An antibody binding this site on a DUF1918 domain-containing protein faces a mixed chemical problem. Charged and hydrophobic side chains lie close together across strands, loops and a short stretch of helix. Covering the greasy groups releases water, but any polar group buried along with them needs a new partner.

Target sequence: MFQAGDEVRITSCEDDPRATGRTGRIVDEVPPGPLTGGRWTVNGISLFIGPALCHTHELRKTGRRRPR

Starting antibody Fv: VH: EVQLVQSGAEVKKPGESLKISCKGSGYYFPYVSIGWVRQMPGKGLEWMGDIVPAHSFTYYSEKFKVQVTISADKSISTAYLQWSSLKASDTAMYYCARIERKMRFRMDYWGQGTLVTVSS VL: DIVMTQTPLSLSVTPGQPASISCRSSQSLLLSGGHTFLHWYLQKPGQSPQLLIYEASKRAEGVPDRFSGSGSGTDFTLKISRVEAEDVGVYYCMQSLEMPYTFGQGTKVEIK

Predicted complex (target, then binder):
Amino acid sequence: MFQAGDEVRITSCEDDPRATGRTGRIVDEVPPGPLTGGRWTVNGISLFIGPALCHTHELRKTGRRRPR
Amino acid sequence: EVQLVQSGAEVKKPGESLKISCKGSGYYFPYVSIGWVRQMPGKGLEWMGDIVPAHSFTYYSEKFKVQVTISADKSISTAYLQWSSLKASDTAMYYCARIERKMRFRMDYWGQGTLVTVSS
Amino acid sequence: DIVMTQTPLSLSVTPGQPASISCRSSQSLLLSGGHTFLHWYLQKPGQSPQLLIYEASKRAEGVPDRFSGSGSGTDFTLKISRVEAEDVGVYYCMQSLEMPYTFGQGTKVEIK
């Protein structure tokens, strides 16, 4: 279970493979839908890519928190 | 079916403000990015920036970052492009487009365009 | 920024004949895992752009099979096996690997 502000490492990312291997912060949980599939919004990944929508199994907590 | 419907053509004078809109339907609007693309008369396509409506996270091409503001109101499934002070060089066709995220980031559906004419 | 260069910028084709458009990027658009962040759009006269080919070689829904895309890395080609009157317009390649997303200059295809 994640909370907003948790720092995570993205271990894989179907949504945006550019995000794999990077860290970011949890923004919210996205309800299931045609384009979203009930994922976590992760932002703060890179200046060159936007937020990624990641499954729980694609994320690992680093143990740190990020401010908004 | 997915549709993006833009606000109508505008004729403005230099120095005036303007906010044009793009309303999405047929999909879950808040978590899908909407991008804005400029086409100056007789010219090609330029990505201006995009927004994730659910969070209002916005990303701009550096060229446009201080010239326009991109925003959204997810409660009415609408994204906006606005200028605080138009210039004659802002005369162009402006398209919104939905950005498909599944490993592709392609612009799969486009609005019909909003022609903005800025002249003295 | 990734620069996208199209050639030719203008193409005049006899109906029923093939056409070929080249697009070159200033850096590779191939990500590990085999995904290519290169897309083709067609803007018919008076219309919005429409997605034609995505990931270099995959046809968008409803696109006729006379359109094909190929290439990898930095060099990409769009081919029309037999040009029809409805294929006239401006063709753009676009990269979506990194922001800012950038388009080629466009290739205007006309029937002669």

Every structure and every statement about binding here comes from computation, not from experiment. Binder residues carry the prefix H: for the heavy chain or L: for the light chain, and target residues have no prefix. Numbering runs sequentially along each chain. Each design is made from the running best and compared with it, beginning with the starting Fv.

Problem: What happens when H:Phe57Ile in CDR-H2 is combined with H:Met103Arg in CDR-H3? The starting Fv cannot be placed reliably on the target, so the contacts of the old residues are unknown.

Solution: This design is a poorer predicted binder. Its placement is also uncertain, and the effect of losing a ring cannot be separated from that of adding a charge.

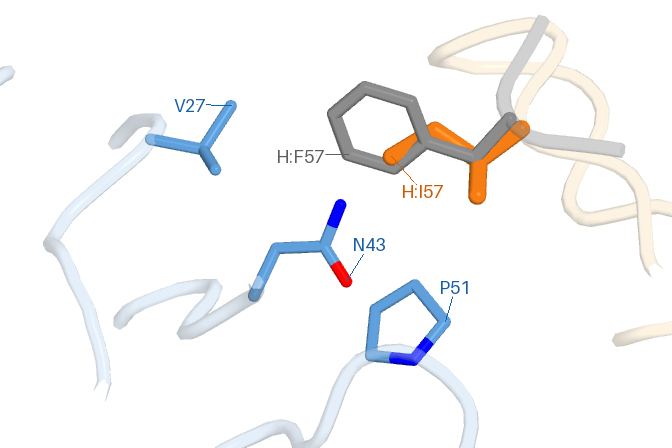
H:Phe57Ile is shown with the old side chain in gray, the new one in orange, and target residues Val27, Asn43 and Pro51 in blue. The close-ups each come from a single predicted structure, whose polar contacts are dashed; only those that persist from model to model count as bonds in the text.

Problem: What does H:Phe57Gly do alone, removing the side chain altogether?

Solution: Predicted affinity is lower. There are no dependable contacts to explain why, although glycine generally offers less surface to bury and makes a loop more flexible.

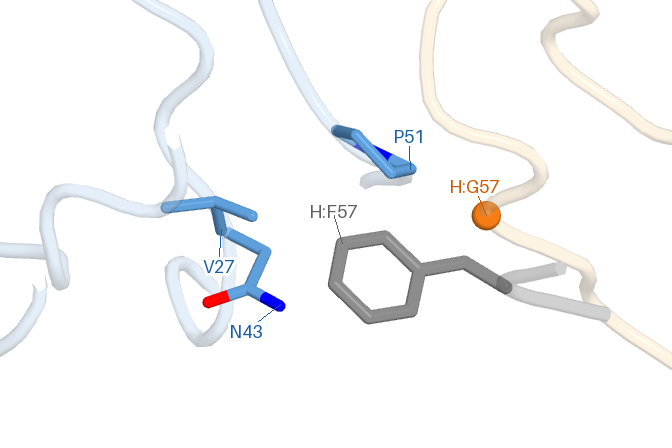
H:Phe57Gly is shown with target Val27, Asn43 and Pro51.

Problem: How does a small polar amide fare at the same position, in H:Phe57Asn?

Solution: It is predicted to destabilize the complex. The binding geometry remains unresolved, but the glycine and asparagine results together suggest that this position prefers a large hydrophobic side chain.

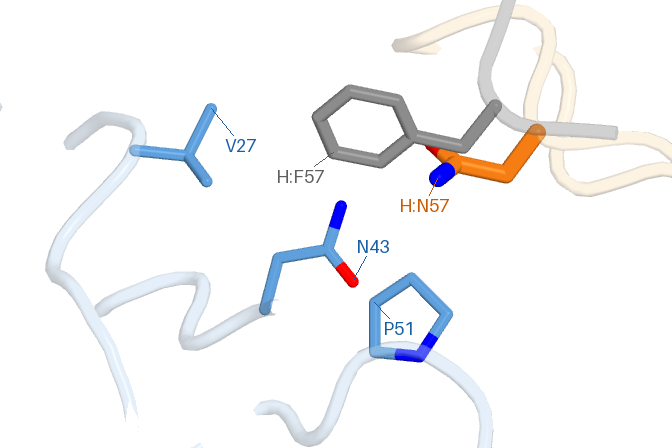
H:Phe57Asn is shown with target Val27, Asn43 and Pro51.

Problem: H:Phe105Asn makes the same exchange in CDR-H3, where the old ring's partners are likewise unknown. What follows?

Solution: Predicted affinity is about the same, and the starting Fv remains the running best. The asparagine only grazes Arg18, and the ring seems to contribute little in this setting.

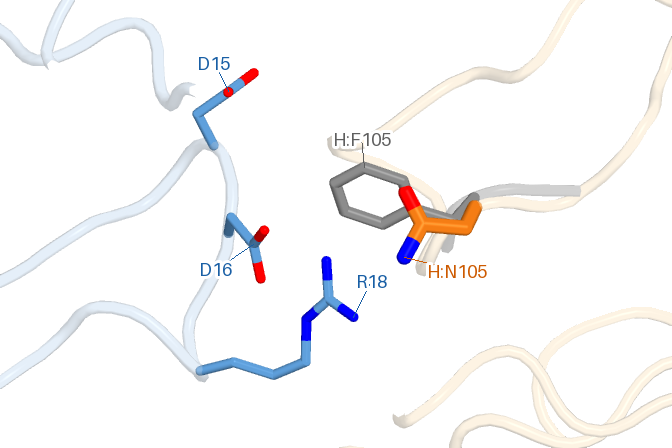
H:Phe105Asn appears beside target Asp15, Asp16 and Arg18.

Problem: What comes of H:Met103Tyr, which replaces a flexible CDR-H3 side chain of unknown contacts with an aromatic one?

Solution: Predicted binding is essentially unchanged, so the substitution is not kept. The model still cannot settle where the antibody sits.

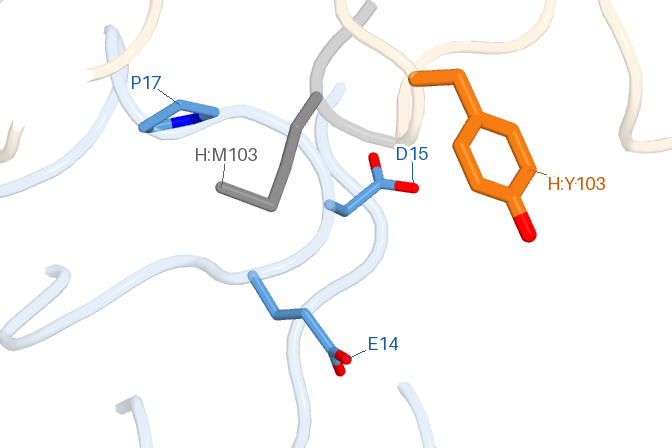
H:Met103Tyr appears beside target Glu14, Asp15 and Pro17.

Problem: H:His55Lys trades a CDR-H2 imidazole, with no assigned partners, for a long, positively charged side chain. How does the complex respond?

Solution: The modelled interface deteriorates. With the placement still doubtful, contacts offer no explanation.

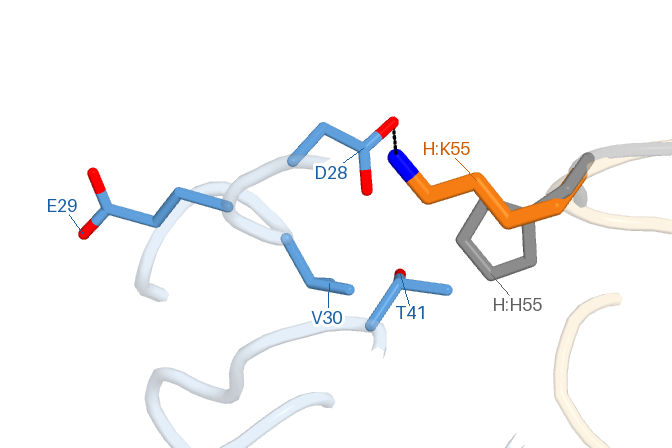
H:His55Lys is shown with the old binder laid onto the new pose, alongside target Asp28, Glu29, Val30 and Thr41.

Problem: What is the effect of H:Val52Phe, which puts a ring in place of a small branched CDR-H2 residue whose contacts are unknown?

Solution: The design is a far better predicted binder and becomes the running best. The complex now has a defined arrangement, with H:Phe52 resting against Thr41, Pro51 and Leu53. The ring probably reaches a largely nonpolar patch that valine is too short to cover, helping to anchor the antibody.

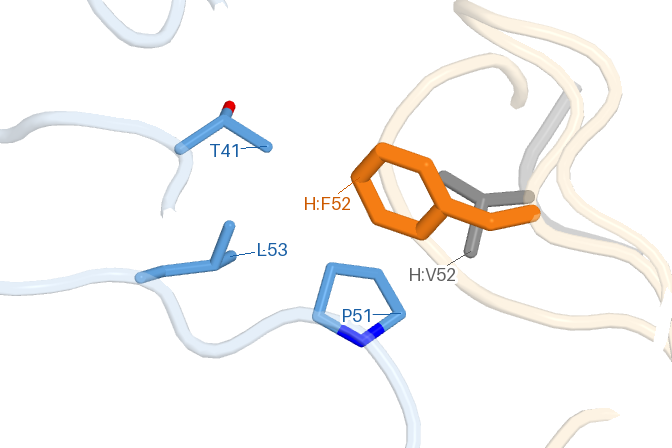
H:Val52Phe is drawn with target Thr41, Pro51 and Leu53.

Problem: In CDR-L3, L:Tyr101 forms a hydrogen bond to Arg18. What happens when L:Tyr101Phe removes its hydroxyl?

Solution: Predicted affinity is lower. The phenylalanine makes no lasting contact, and L:Glu98 and L:Met99 lose their hold on Phe48, including a backbone hydrogen bond from L:Met99. A new bond from H:Arg104 to the Glu14 backbone does not compensate. The hydroxyl likely helps seat the whole loop.

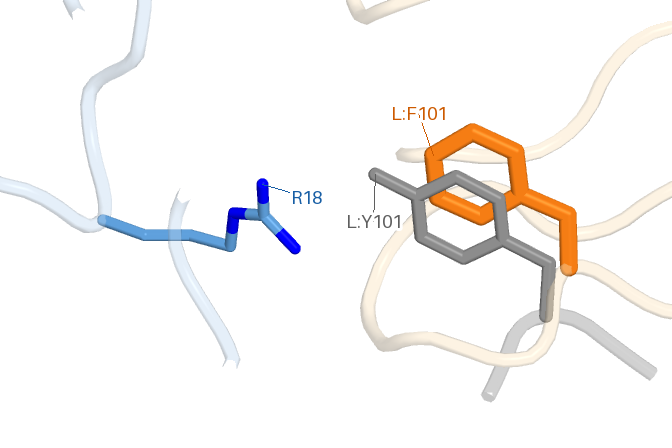
L:Tyr101Phe is drawn with target Arg18.

Problem: L:Ser96, also in CDR-L3, bonds to Arg18 through its own backbone. How does the much larger side chain of L:Ser96Trp fare?

Solution: The modelled interface improves, and the substitution joins H:Phe52 in the running best. Yet the tryptophan only brushes Arg18, while H:Phe105 and L:Leu97 lose their packing against that residue and L:Glu98 leaves Phe48. These contacts do not explain the gain.

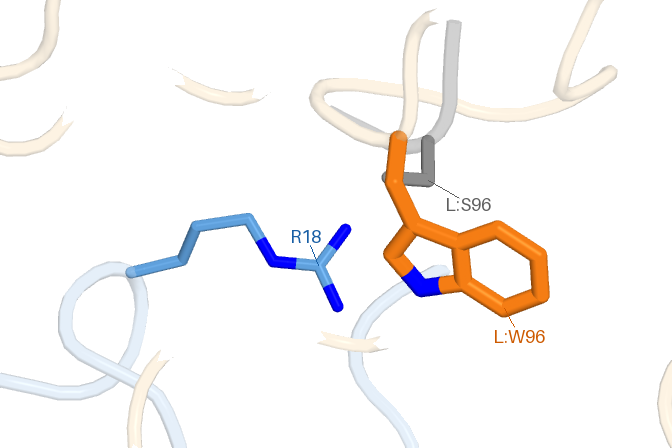
L:Ser96Trp is drawn with target Arg18.

Problem: H:Tyr31 in CDR-H1 hydrogen-bonds to Asp28 and lies against Asp28, Val30 and Pro31. What does H:Tyr31Asn, which keeps a hydrogen-bond donor, do?

Solution: Predicted affinity is much lower, and the antibody can no longer be placed reliably. Asparagine probably lacks both the reach to meet Asp28 and the broad face to cover its nonpolar neighbours.

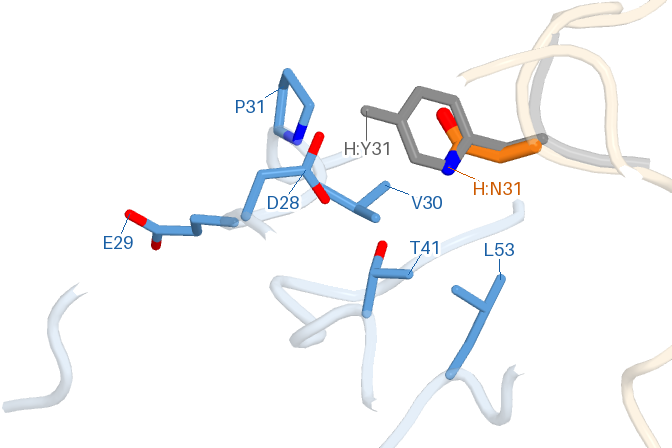
H:Tyr31Asn is shown among target Asp28, Glu29, Val30, Pro31, Thr41 and Leu53.

Problem: H:Phe105 now rests against Asp16. What results when H:Phe105Lys puts a positive charge beside this acid?

Solution: The modelled interface holds about level, and the running best stays as it is. Lysine touches Asp16 much as the ring does, without forming a salt bridge. Together with the asparagine result, this suggests a tolerant position.

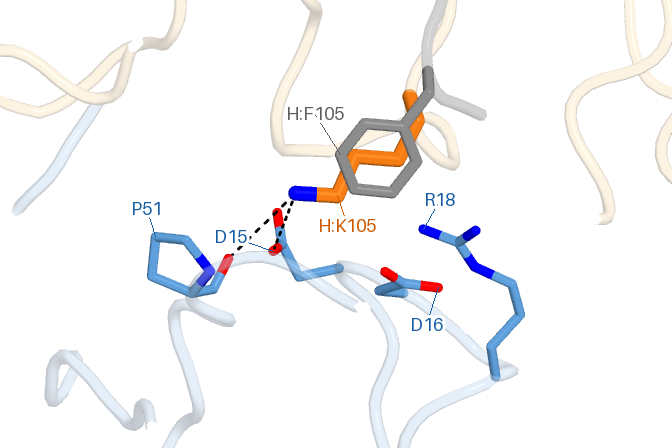
H:Phe105Lys is shown with target Asp15, Asp16, Arg18 and Pro51.

Problem: In CDR-H3, H:Arg104 skims Asp15, and H:Arg106 has no persistent target partner. What is the result of H:Arg104Leu together with H:Arg106Ala?

Solution: The pair is predicted to stabilize the complex, and both enter the running best. H:Leu104 settles against Pro17, while H:Ala106 makes no consistent contact. In the light chain, L:Leu97 regains Arg18, L:Glu98 regains Phe48, and L:Met99 makes its backbone bond to Phe48. Packing is lost between H:Phe52 and Thr41 and between H:Arg101 and Asp15. Leucine plausibly suits the nonpolar proline ring, but neither substitution is tested alone, so neither can take the credit.

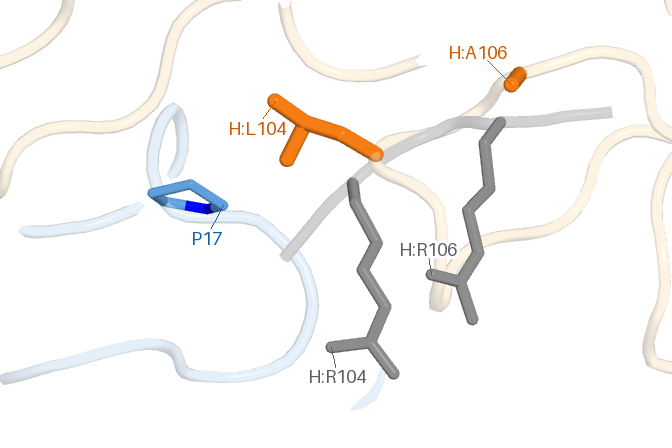
H:Arg104Leu and H:Arg106Ala are shown with target Pro17.

Problem: H:Tyr59 in CDR-H2 hydrogen-bonds to Asn43 and covers Gly50 and Pro51. H:Arg101 in CDR-H3 forms a salt bridge with Asp15, bonds to the Pro51 backbone and touches Leu53. How does H:Tyr59Met with H:Arg101Tyr compare?

Solution: It is a far poorer predicted binder. Methionine contacts Phe48 and Gly50, and the new tyrosine contacts Asp15 and Leu53, but the salt bridge and hydrogen bonds are gone. CDR-L3 also loses contacts with Phe48 and Ile49. Simple packing seems not to replace the polar links, though either substitution could be mainly responsible.

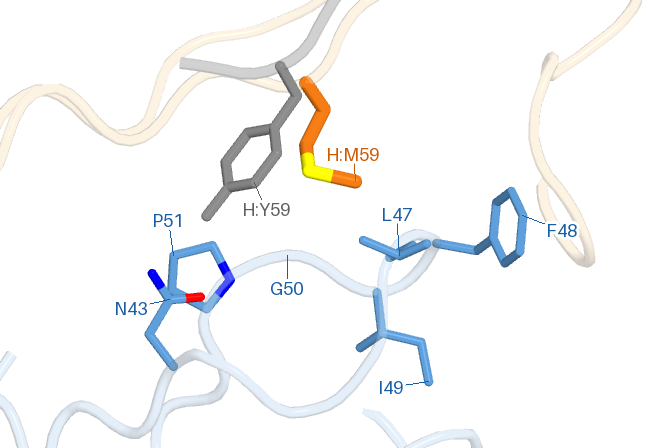
H:Tyr59Met appears with target Asn43, Leu47, Phe48, Ile49, Gly50 and Pro51.

Problem: In the running best, H:Phe57 lies against Val27, Asn43 and Pro51, sharing the latter two with H:Tyr59. What do H:Phe57Arg and H:Tyr59Thr do together?

Solution: The modelled interface deteriorates sharply, leaving no trustworthy placement. The individual effects are unresolved, but losing aromatic cover around Pro51 is a likely cause and agrees with the earlier substitutions of H:Phe57.

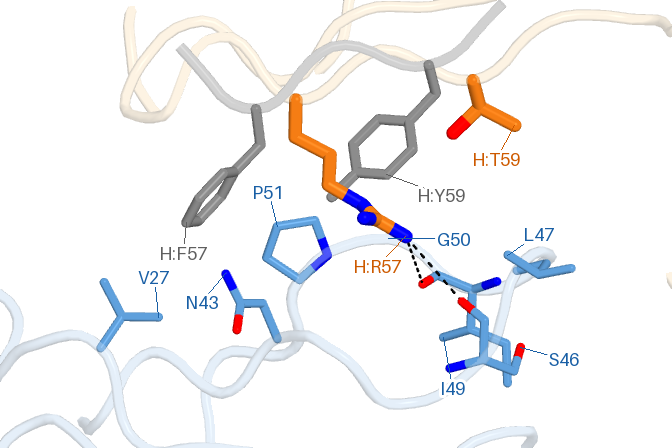
H:Phe57Arg and H:Tyr59Thr appear with target residues including Val27, Asn43, Gly50 and Pro51.

Problem: In CDR-H1, H:Tyr28 just reaches Pro31, while H:Tyr31 bonds to Asp28 and covers Val30 and Pro31. What happens with H:Tyr28Phe and H:Tyr31Phe, which keep both rings without their hydroxyls?

Solution: The pair is predicted to destabilize the complex. H:Phe28 has no regular partner, and H:Phe31 retains only Val30. The missing bond to Asp28 is a plausible cause, although this design does not isolate it.

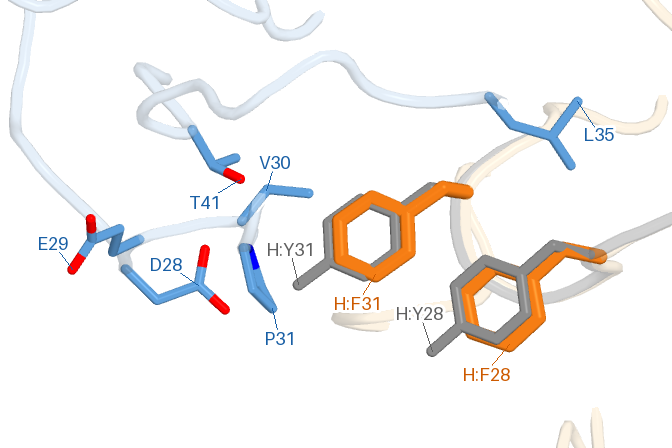
H:Tyr31Phe and H:Tyr28Phe appear with target residues including Asp28, Val30 and Pro31.

Problem: H:His55 sits against Val27 and Asp28 and hydrogen-bonds to the latter. How does the hydrophobic replacement H:His55Leu fare?

Solution: Predicted affinity is far lower. Leucine touches both residues and adds Thr41, but cannot make the hydrogen bond. It probably covers the carboxylate without giving it a partner, a cost that extra contact does not repay.

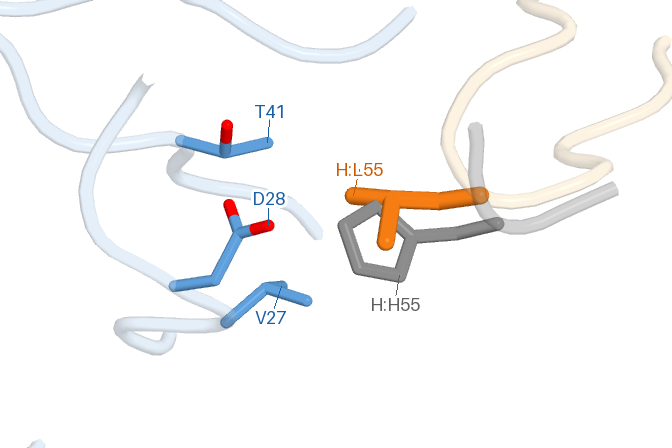
H:His55Leu is drawn with target Val27, Asp28 and Thr41.

Problem: L:Phe37 in CDR-L1 covers Pro17 and Arg18, while L:Tyr101 bonds to Arg18 and the Phe48 backbone. What follows from combining L:Phe37Tyr with L:Tyr101Val?

Solution: The design is a much poorer predicted binder. L:Tyr37 keeps Arg18 but loses Pro17, L:Val101 has no stable contact, and CDR-L3 gives up interactions with Phe48 and Ile49, although H:Arg101 regains packing against Asp15. The resemblance to L:Tyr101Phe suggests that the lost tyrosine matters, while the share due to L:Phe37Tyr is unknown.

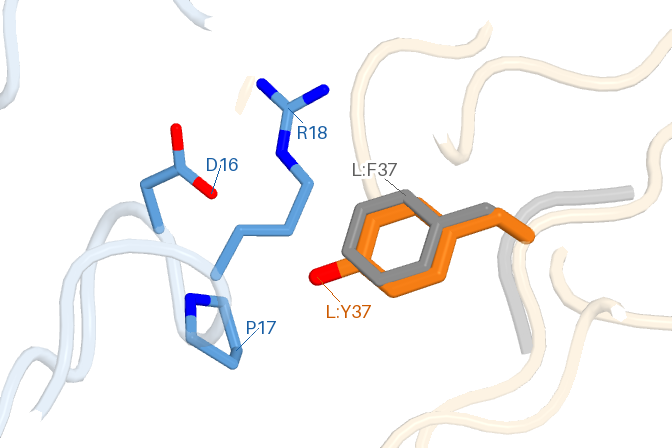
L:Phe37Tyr is drawn with target Asp16, Pro17 and Arg18.

Problem: What does H:His55Phe do, placing a different flat ring where histidine touches Val27 and bonds to Asp28?

Solution: The modelled interface deteriorates, though less than with leucine. Phenylalanine meets Val27, Asp28 and Thr41 without a hydrogen bond. Since lysine, a flexible donor, also fares poorly in the starting Fv, this position seems to favor histidine's combination of a compact ring and a well-placed polar group.

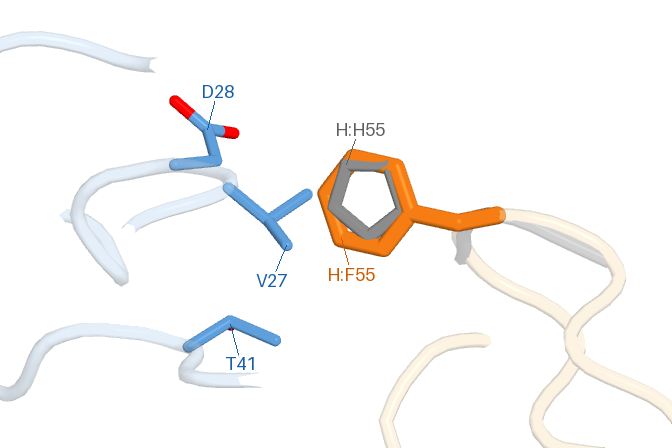
H:His55Phe is drawn with target Val27, Asp28 and Thr41.

The best design overall carries H:Val52Phe, H:Arg104Leu, H:Arg106Ala and L:Ser96Trp. It is a far better predicted binder than the starting Fv, and its interface is modelled with confidence.

Final sequence: VH: EVQLVQSGAEVKKPGESLKISCKGSGYYFPYVSIGWVRQMPGKGLEWMGDIFPAHSFTYYSEKFKVQVTISADKSISTAYLQWSSLKASDTAMYYCARIERKMLFAMDYWGQGTLVTVSS VL: DIVMTQTPLSLSVTPGQPASISCRSSQSLLLSGGHTFLHWYLQKPGQSPQLLIYEASKRAEGVPDRFSGSGSGTDFTLKISRVEAEDVGVYYCMQWLEMPYTFGQGTKVEIK

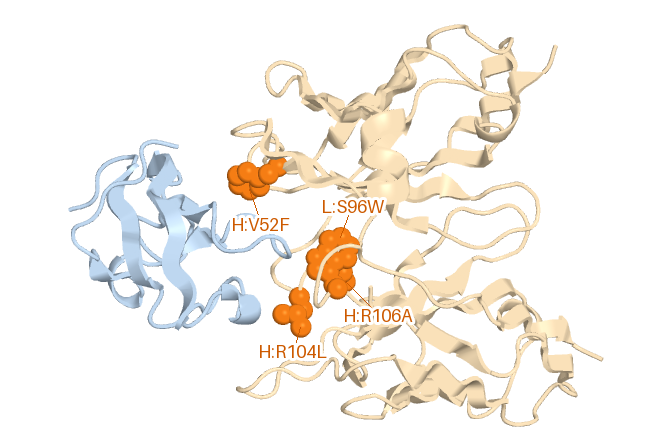
The whole final complex is shown with the target in pale blue, the binder in pale orange, and the side chains that differ from the start as orange spheres.

Against this target, the predictions favor an aromatic CDR-H2 surface gathered around Pro51. H:Phe52 covers Pro51 and Leu53, H:Phe57 extends the cover to Val27, and H:Tyr59 adds a hydrogen bond to Asn43. Around this patch, they favor side chains that both pack and supply a polar partner: H:Tyr31 and H:His55 for Asp28, and H:Arg101 for Asp15 and the Pro51 backbone. The evidence for H:Tyr59 and H:Arg101 comes only from paired substitutions.

At the helix, Pro17 is met by H:Leu104, L:Leu31, L:His35 and L:Phe37. Arg18 bonds to L:Tyr101 and, in the final model, to the backbones of L:Trp96 and L:Leu97. The Phe48 backbone is held by L:Tyr101 and the backbone of L:Met99. The predictions prefer L:Trp96 to serine for reasons that remain unclear, and they prefer the uncharged pair H:Leu104 and H:Ala106 to two arginines. H:Phe105 tolerates both replacements tried.

The changes to avoid, by these predictions, are shrinking the CDR-H2 aromatic residues and stripping the hydrogen-bonding groups from H:Tyr31, H:His55 or L:Tyr101. Where a binder side chain bonds to Asp28 or Arg18, a nonpolar one of similar size is not expected to do the same job.